Mutations in a nanobody designed against riboflavin kinase

The target was riboflavin kinase from Aspergillus fumigatus.

Target sequence: MRPDGPRDPVAGPDSGPEPPYPVRLSGPVIKGFGRGSKELGIPTANIPAEGLEEYPDLQVGVYYGVVALDPAKFQYQEGQGSTSTSSTGGAEAAVLPAVLSIGYNPFYKNKTKSIEIHIMPPLSSPSPTADGAGEVKFHKLPDFYGTQLKLLILGYIRPEYDYVSLEALIEDIRVDCEVARKSLQRPAYACYIDGDEKECSDVVREQRRWLVTF

Starting nanobody (both chains numbered sequentially): QVQLVESGGGLVQAGGSLRLSCAASGSGYLVIFMGWYRQAPGKERELVAAISVLGRTTYADSVKGRFTISRDNAKNTVYLQMNSLKPEDTAVYYCNFDVVSQKGSIFKSIDYWGKGTPVTVSS

Here is the predicted structure of the unmutated complex.
Amino acid sequence: MRPDGPRDPVAGPDSGPEPPYPVRLSGPVIKGFGRGSKELGIPTANIPAEGLEEYPDLQVGVYYGVVALDPAKFQYQEGQGSTSTSSTGGAEAAVLPAVLSIGYNPFYKNKTKSIEIHIMPPLSSPSPTADGAGEVKFHKLPDFYGTQLKLLILGYIRPEYDYVSLEALIEDIRVDCEVARKSLQRPAYACYIDGDEKECSDVVREQRRWLVTF
Amino acid sequence: QVQLVESGGGLVQAGGSLRLSCAASGSGYLVIFMGWYRQAPGKERELVAAISVLGRTTYADSVKGRFTISRDNAKNTVYLQMNSLKPEDTAVYYCNFDVVSQKGSIFKSIDYWGKGTPVTVSS
């Protein structure tokens, strides 16, 4: 059941991800969303779920992390911040914050898990959900279906809930996005996006190197 | 599974009115978006009218002022009131629902389409 009361503003320990995180997943972006995800303000990318077999204890629910897309096909260059022309030039993959769901798709008879990833603007951008405008502003992403995506899951936000209304679901999704962004802004997590922070450990830098190497 | 059942189509003289309805069956989903599309012979399917969960409506220019979309959230039903019908409104009208899992851990929506209900406007 959905808890009453205010939600925690961040998820996971301030000192950084703890096992099983980070969780590494990758795969081609496959077609998986209709028009309604845009109306919710959360367009998503779907990737194959076979990699979840390595993590049998991972719960269904909502998570946060960071993603990179194959730069050969990704044209998201506007904005600034963690788009990485400064680290290797214009060819290196940009690392973006993400909120995602892992769950069973109830529209299929077979219990098929799915991974639905909402790619968010860089952390340096103003949070669109904090402005009260109600919509996440997308830079016009290119046609990225079939593009390889790499994901590091860094923490767990919440389990599945049964929602009595779409308004309640939309509100929780907006909070999920805020929790993801605030969680990733903590120093031990921001290293996964920037990679240049003094406080980044060699372990975090190795994980980020995996993330951006296609 | 979600199934959509349209009703209200038929033959009508120019200047007349029809009211289409479309009900969604099944459980375990929340409706995000409901709409009506139409397809005349030899033409592409086009949006006629749509209504979102927030109540925002969209109309094709060709039907503004004549058609009104509305919904009954309790019945998961969408309506299209079609007034001042013209022969160019003749088409098969398709109901379209976008839905999401009621559990909300999945950020994915999916489209469902009705089988269509024919509307013929005679001159």

All structures and outcomes reported here came from computation, and although plausible, none was checked by experiment.

The first mutant combined S101P and I106F in CDR3 of the nanobody, where S101 had rested on target P106 and I106 on target Y104. Predicted affinity was essentially unchanged. The proline kept the serine's contact, while F106 reached the target's strand residues V99, S101, E116 and H118, along with T44 and I173. The nanobody's neighbouring F107 lost its contacts with target L100 and S101, so the two rings may simply have shared one site. The starting design remained the running best.

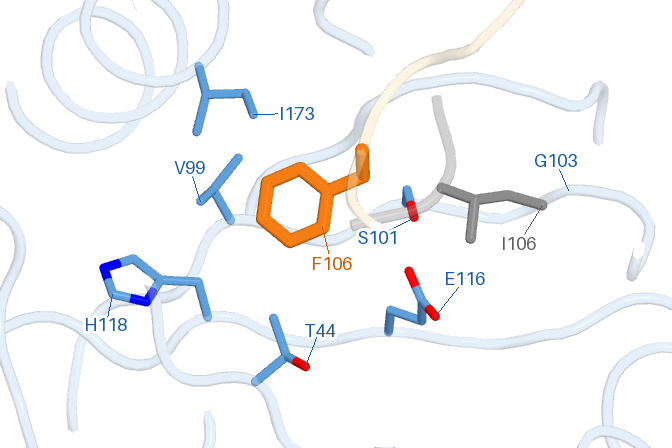
I106F near target T44, V99, S101, E116, H118 and I173, with the old side chain in gray, the new one in orange and target residues in blue. Dashes in these pictures mark polar contacts in a single prediction; the text follows the consensus of the predictions, so the two can differ.

I106R was paired with S109V, again replacing the isoleucine beside target Y104. The serine had lain against target G36, its backbone hydrogen-bonded to that of G34. The result was a large predicted loss, and the mutant could not be placed reliably on the kinase. A charge at 106 may suit the largely hydrophobic site nearby poorly, but the branched valine could also have been responsible.

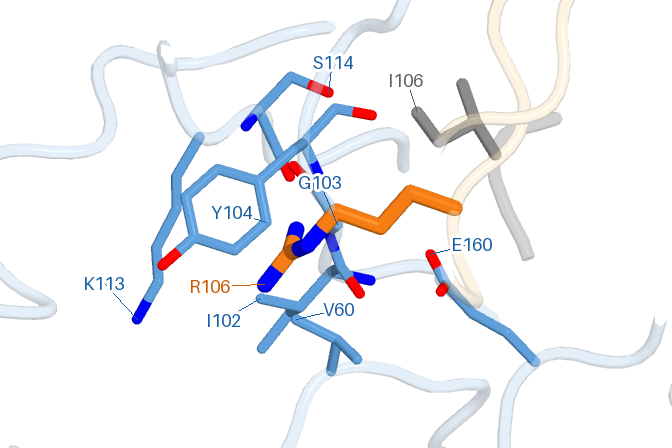
I106R, overlaid on the earlier design's pose, near target V60, I102, Y104, S114 and E160.

L30Q changed a CDR1 leucine that packed against target S165, L166 and L169. It came with S105H, at a CDR3 serine whose side chain hydrogen-bonded to target E160. Computed binding went down, and the position of the nanobody became uncertain. Either a polar group against the target's leucines or a bulky ring in place of the serine could have been the cause.

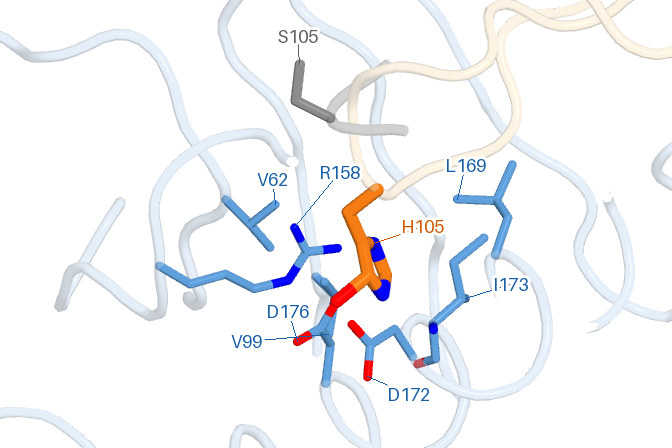
S105H among target V62, V99, R158, L169, D172, I173 and D176.

V31I altered a CDR1 residue that only grazed target L166, and S109R replaced the serine beside target G34 and G36. The modelled interface neither improved nor deteriorated. I31 remained peripheral, and R109 brushed several target residues without keeping the backbone bond to G34. New hydrogen bonds elsewhere, including one from nanobody S52 to target E39, may have compensated.

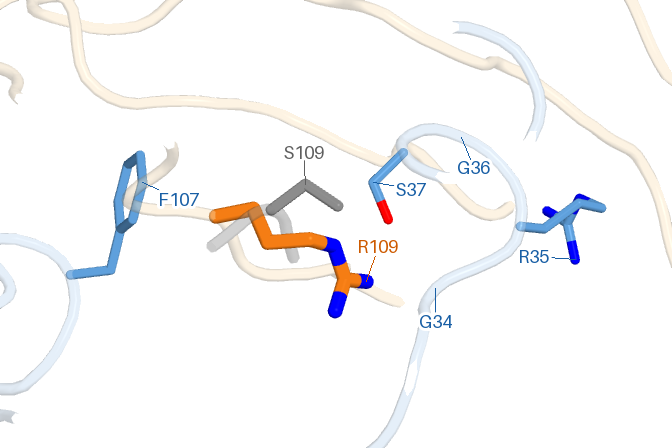
S109R beside target G34, R35, G36, S37 and F107.

The next mutant carried F33L, L54F and I106F. In the nanobody, F33 of CDR1 had packed on target R35 and E39, L54 of CDR2 had no lasting contact, and I106 lay on target Y104. Predicted affinity increased, and this mutant became the running best. L33 retained only E39, F54 met the target's helical L40 and I170, and F106 lay against its V99, L169 and I173. The added hydrophobic packing probably helped. Because I106F had earlier brought no gain alongside S101P, F54 was an attractive explanation, though it was not tested alone.

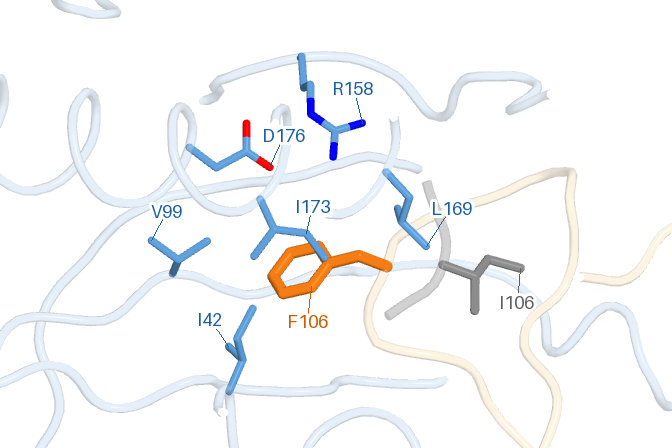
I106F, with the old nanobody overlaid on the new pose, near target I42, V99, R158, L169 and I173.

V31Y, Q102D and F106L were then introduced together. V31 still hardly reached target L166, Q102 bonded to the backbone of target Y163, and F106 touched target V99, L169 and I173. The modelled interface deteriorated. Y31 stayed at the margin, D102 kept only the backbone-to-backbone bond, and L106 no longer reached L169. The lost hydrogen bond, or an acid placed near target D162, may have mattered, as may the reduced packing.

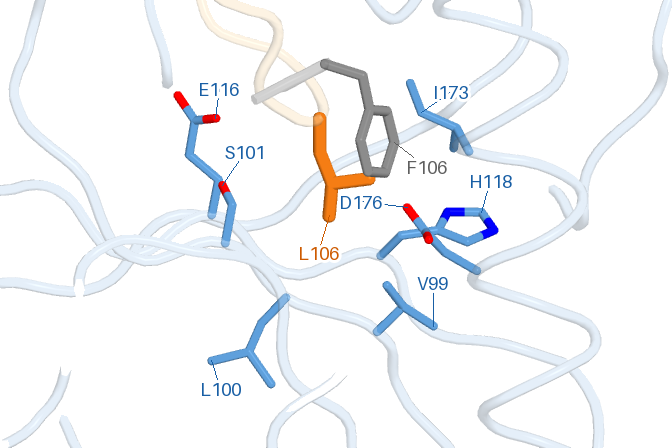
F106L near target V99, L100, S101, E116, H118 and I173.

G104A added a methyl group to a CDR3 glycine whose backbone paired with that of target Y161. Computed binding stayed level, and the mutation was not kept. The alanine preserved the pairing and touched target L169, which suggested room for a small side chain but little benefit from it in this setting.

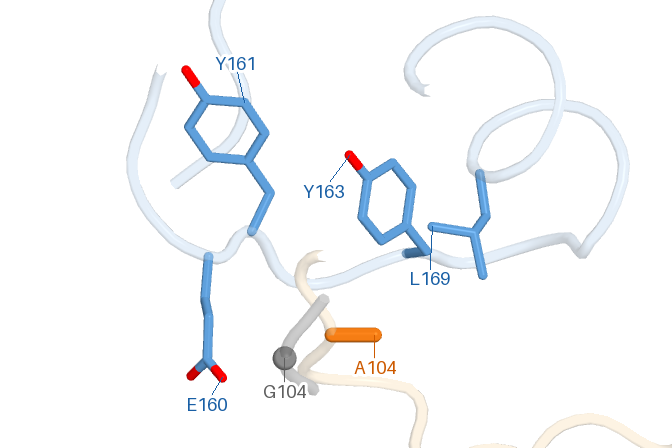
G104A beside target E160, Y161, Y163 and L169.

F107I replaced the CDR3 ring that lay on target I42, T44, S101, E116 and H118. This single mutation gave a predicted gain and was carried forward. I107 packed on a different surface, formed by the target's helical G36, S37, L40, L169 and I173, while nanobody F106 extended to target T44 in the site the old ring had occupied. The smaller residue probably let the two hydrophobic neighbours each fill a place of their own.

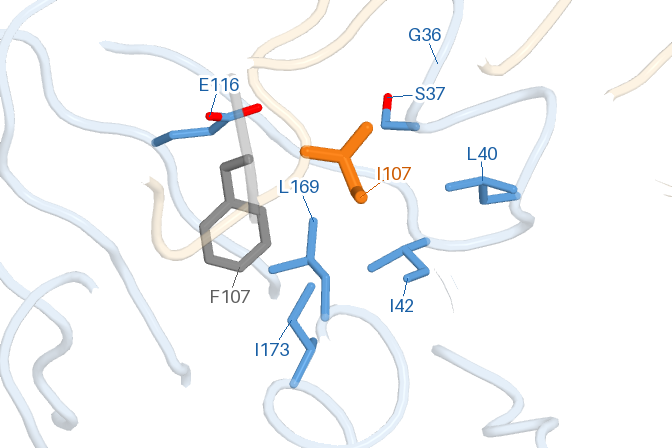
F107I among target G36, S37, L40, I42, E116, L169 and I173.

D98N and K108V each removed a charge from CDR3. D98 had hydrogen-bonded to the backbone of target R35 and G36, and K108 had bonded to target S101 and rested on E116. Predicted affinity held steady, and the running best was retained. N98 and V108 still packed on R35 and E116 respectively, but without the hydrogen bonds, which therefore seemed to contribute little on balance.

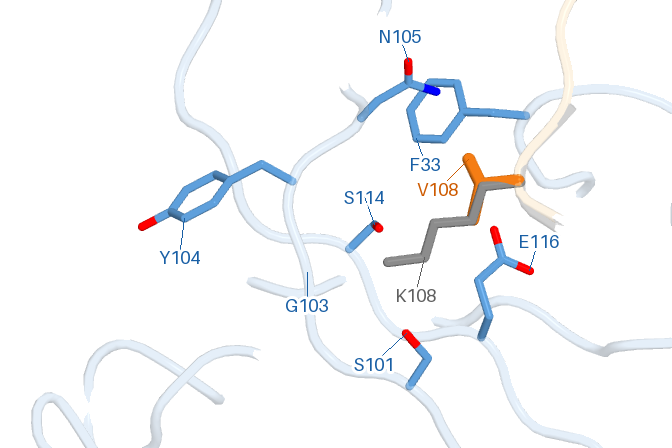
K108V near target F33, S101, Y104, N105, S114 and E116.

G104A returned together with F106L. The glycine was still paired with target Y161, while F106 now covered target T44, V99, L100, S101, E116, H118 and I173. Computed binding went up, making this the running best. A104 packed on target Y163 and L169, and L106 kept V99, L100, S101 and I173. Each mutation had appeared earlier without benefit, so their effect may have depended on each other or on nanobody I107. The contacts did not settle which.

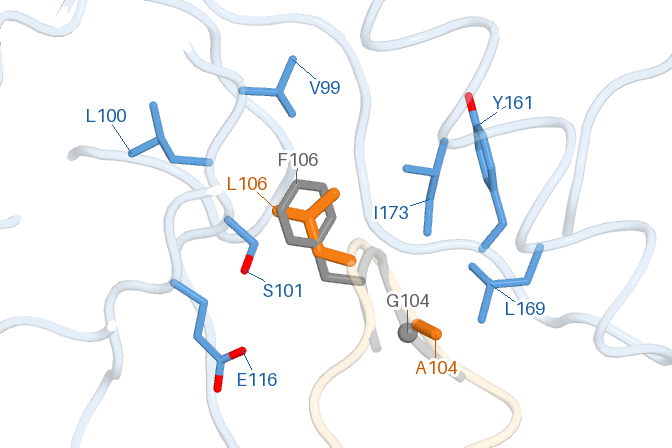
F106L and G104A with target V99, L100, S101, E116, Y161, L169 and I173.

S109K, D111P and Y112F changed the end of CDR3. S109 had bonded to the backbone of target G34 and G36, D111 formed a salt bridge with target R35, and Y112 packed on target F107. Predicted affinity decreased sharply. F112 kept its contact, but K109 and P111 scarcely met the target, and nanobody Y37 and N96 also lost their hydrogen bonds to R35. Since arginine had been tolerated at 109, the likelier cause was the proline, which removed the arginine's acidic partner on the nanobody and may have distorted the loop.

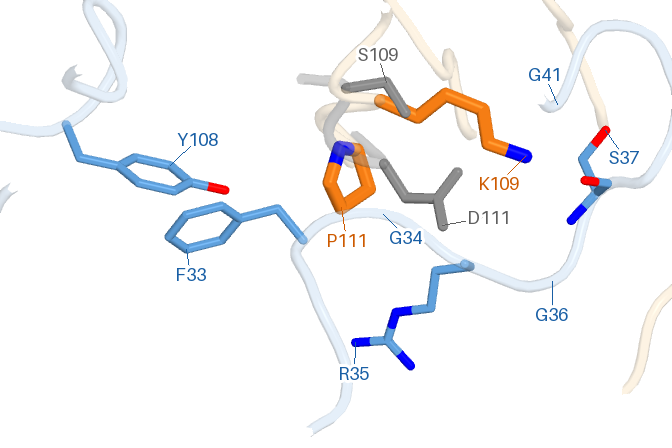
S109K and D111P near target F33, G34, R35, G36, S37 and Y108.

D98L was combined with L106F. The aspartate had bonded to the backbone of target R35 and G36, and the leucine sat on target V99, L100, S101 and I173. The modelled interface improved, and both mutations entered the running best. L98 packed against target R35, G36 and E39, while F106 added target T44, V62, E116 and H118 to the leucine's contacts. Fuller packing at both positions plausibly outweighed the lost hydrogen bonds, although neither mutation was isolated.

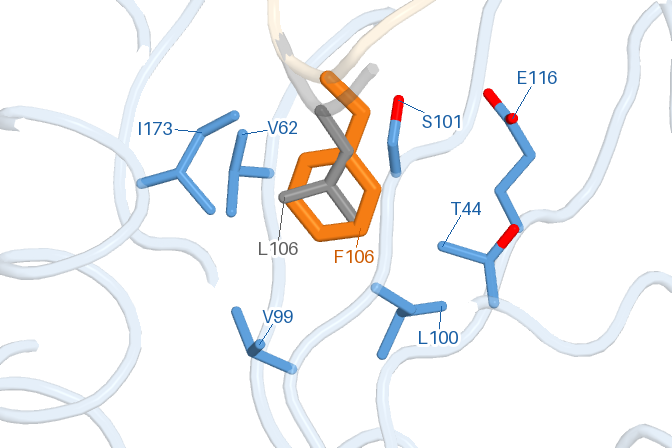
L106F among target T44, V62, V99, L100, S101, E116 and I173.

Q102R replaced the glutamine bonded to the backbone of target Y163. There was no appreciable predicted gain or loss, and glutamine was retained. The arginine kept those bonds and added a salt bridge to target D162, while nanobody K103 lost contact with target E160. A charge pair exposed to water often yields little, which may have applied here.

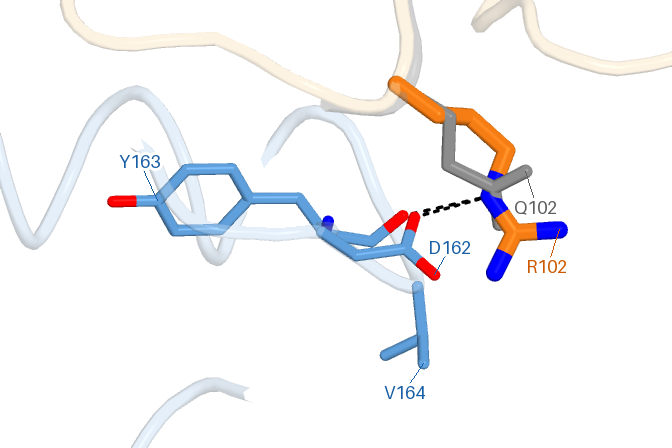
Q102R beside target D162, Y163 and V164.

L98S, V100F and F106L were made together in CDR3. L98 had packed on target R35, G36 and E39, V100 on target L169, and F106 across the strand surface around target V99. Computed binding fell steeply. The nanobody shifted, with S98 bonding to the backbone of target G36 and F100 reaching target S37 and L40, which were contacts of nanobody I107. L106 moved away from target V99 and I173 toward G103, N105 and S114. Leucine at 106 and polar residues at 98 had been accommodated before, so crowding by F100 was the most plausible cause.

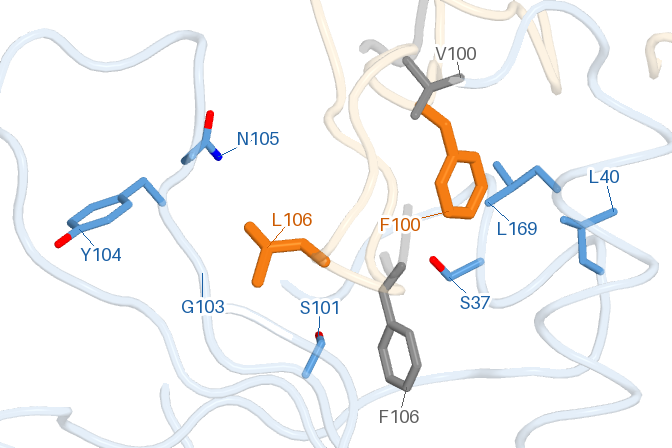
F106L and V100F near target S37, L40, S101, G103, N105 and L169.

I110A shortened a CDR3 side chain that rested on target F107. Predicted affinity remained about the same, and the mutation was not adopted. Alanine still touched target F107 and also met Y108, so the isoleucine's bulk appeared dispensable.

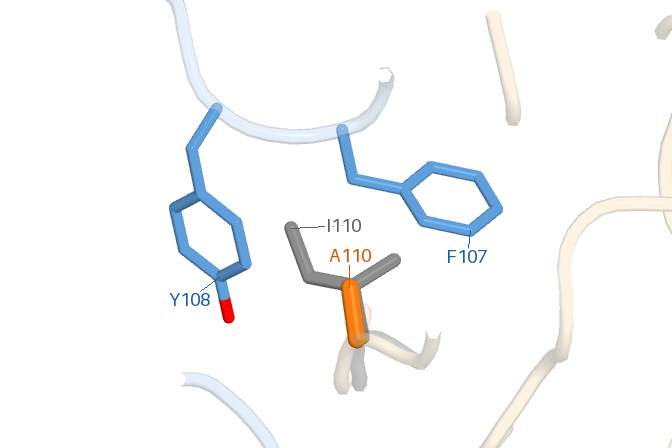
I110A beside target F107 and Y108.

I110A was also tried with S101P, at a serine that packed on target P106 and F107. The modelled interface was again no better or worse. Both new residues kept the contacts of the old ones, suggesting that this target loop was fairly indifferent to the side chains facing it.

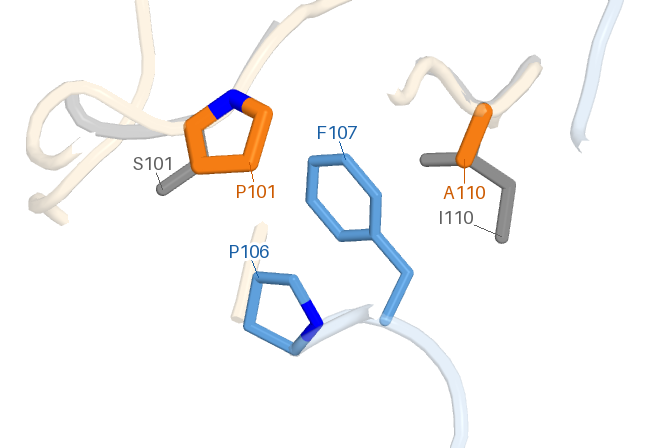
S101P and I110A against target P106 and F107.

The best design overall was the one produced by D98L and L106F. It differed from the start by F33L, L54F, D98L, G104A, I106F and F107I, and it showed a large predicted gain in affinity, with a confidently modelled interface.

Final nanobody sequence: QVQLVESGGGLVQAGGSLRLSCAASGSGYLVILMGWYRQAPGKERELVAAISVFGRTTYADSVKGRFTISRDNAKNTVYLQMNSLKPEDTAVYYCNFLVVSQKASFIKSIDYWGKGTPVTVSS

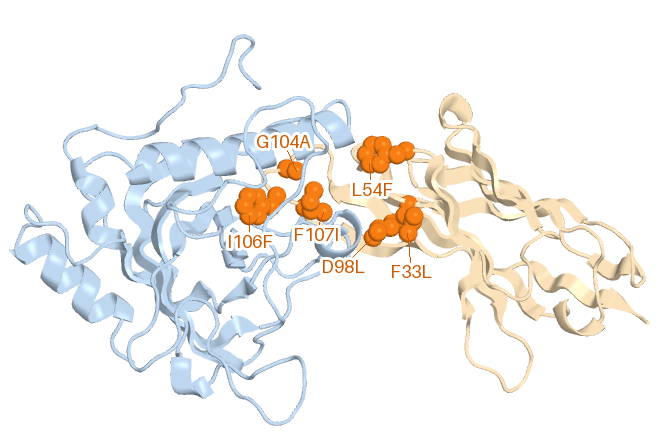
The whole final complex, with the target in pale blue, the nanobody in pale orange and the side chains that differ from the start as orange spheres.

Taken together, the predictions favored a binder whose CDR3 filled two adjacent sites on the kinase. Nanobody position 106 suited phenylalanine or leucine against the strand surface around target V99, L100 and S101, while 107 did better with isoleucine than phenylalanine, lying against target L40, L169 and I173. The best design extended this packing with phenylalanine at 54 on target L166 and I170, leucine at 98 beside target R35 and G36, and alanine at 104 on target L169, although these helped only as parts of combinations. Its polar anchors were the backbone bonds from nanobody 102 and 104 to target Y163 and Y161, and the bonds from nanobody N96 and D111 to target R35.

Nanobody positions 101 and 110 tolerated change, and an extra salt bridge from 102 brought no predicted benefit. The predictions most strongly disfavored combinations with a charge at 106, a large ring at 100 or proline in place of D111. They also went against those with aspartate at 102, or glutamine at 30 together with histidine at 105, though in every case the blame could not be assigned to a single mutation.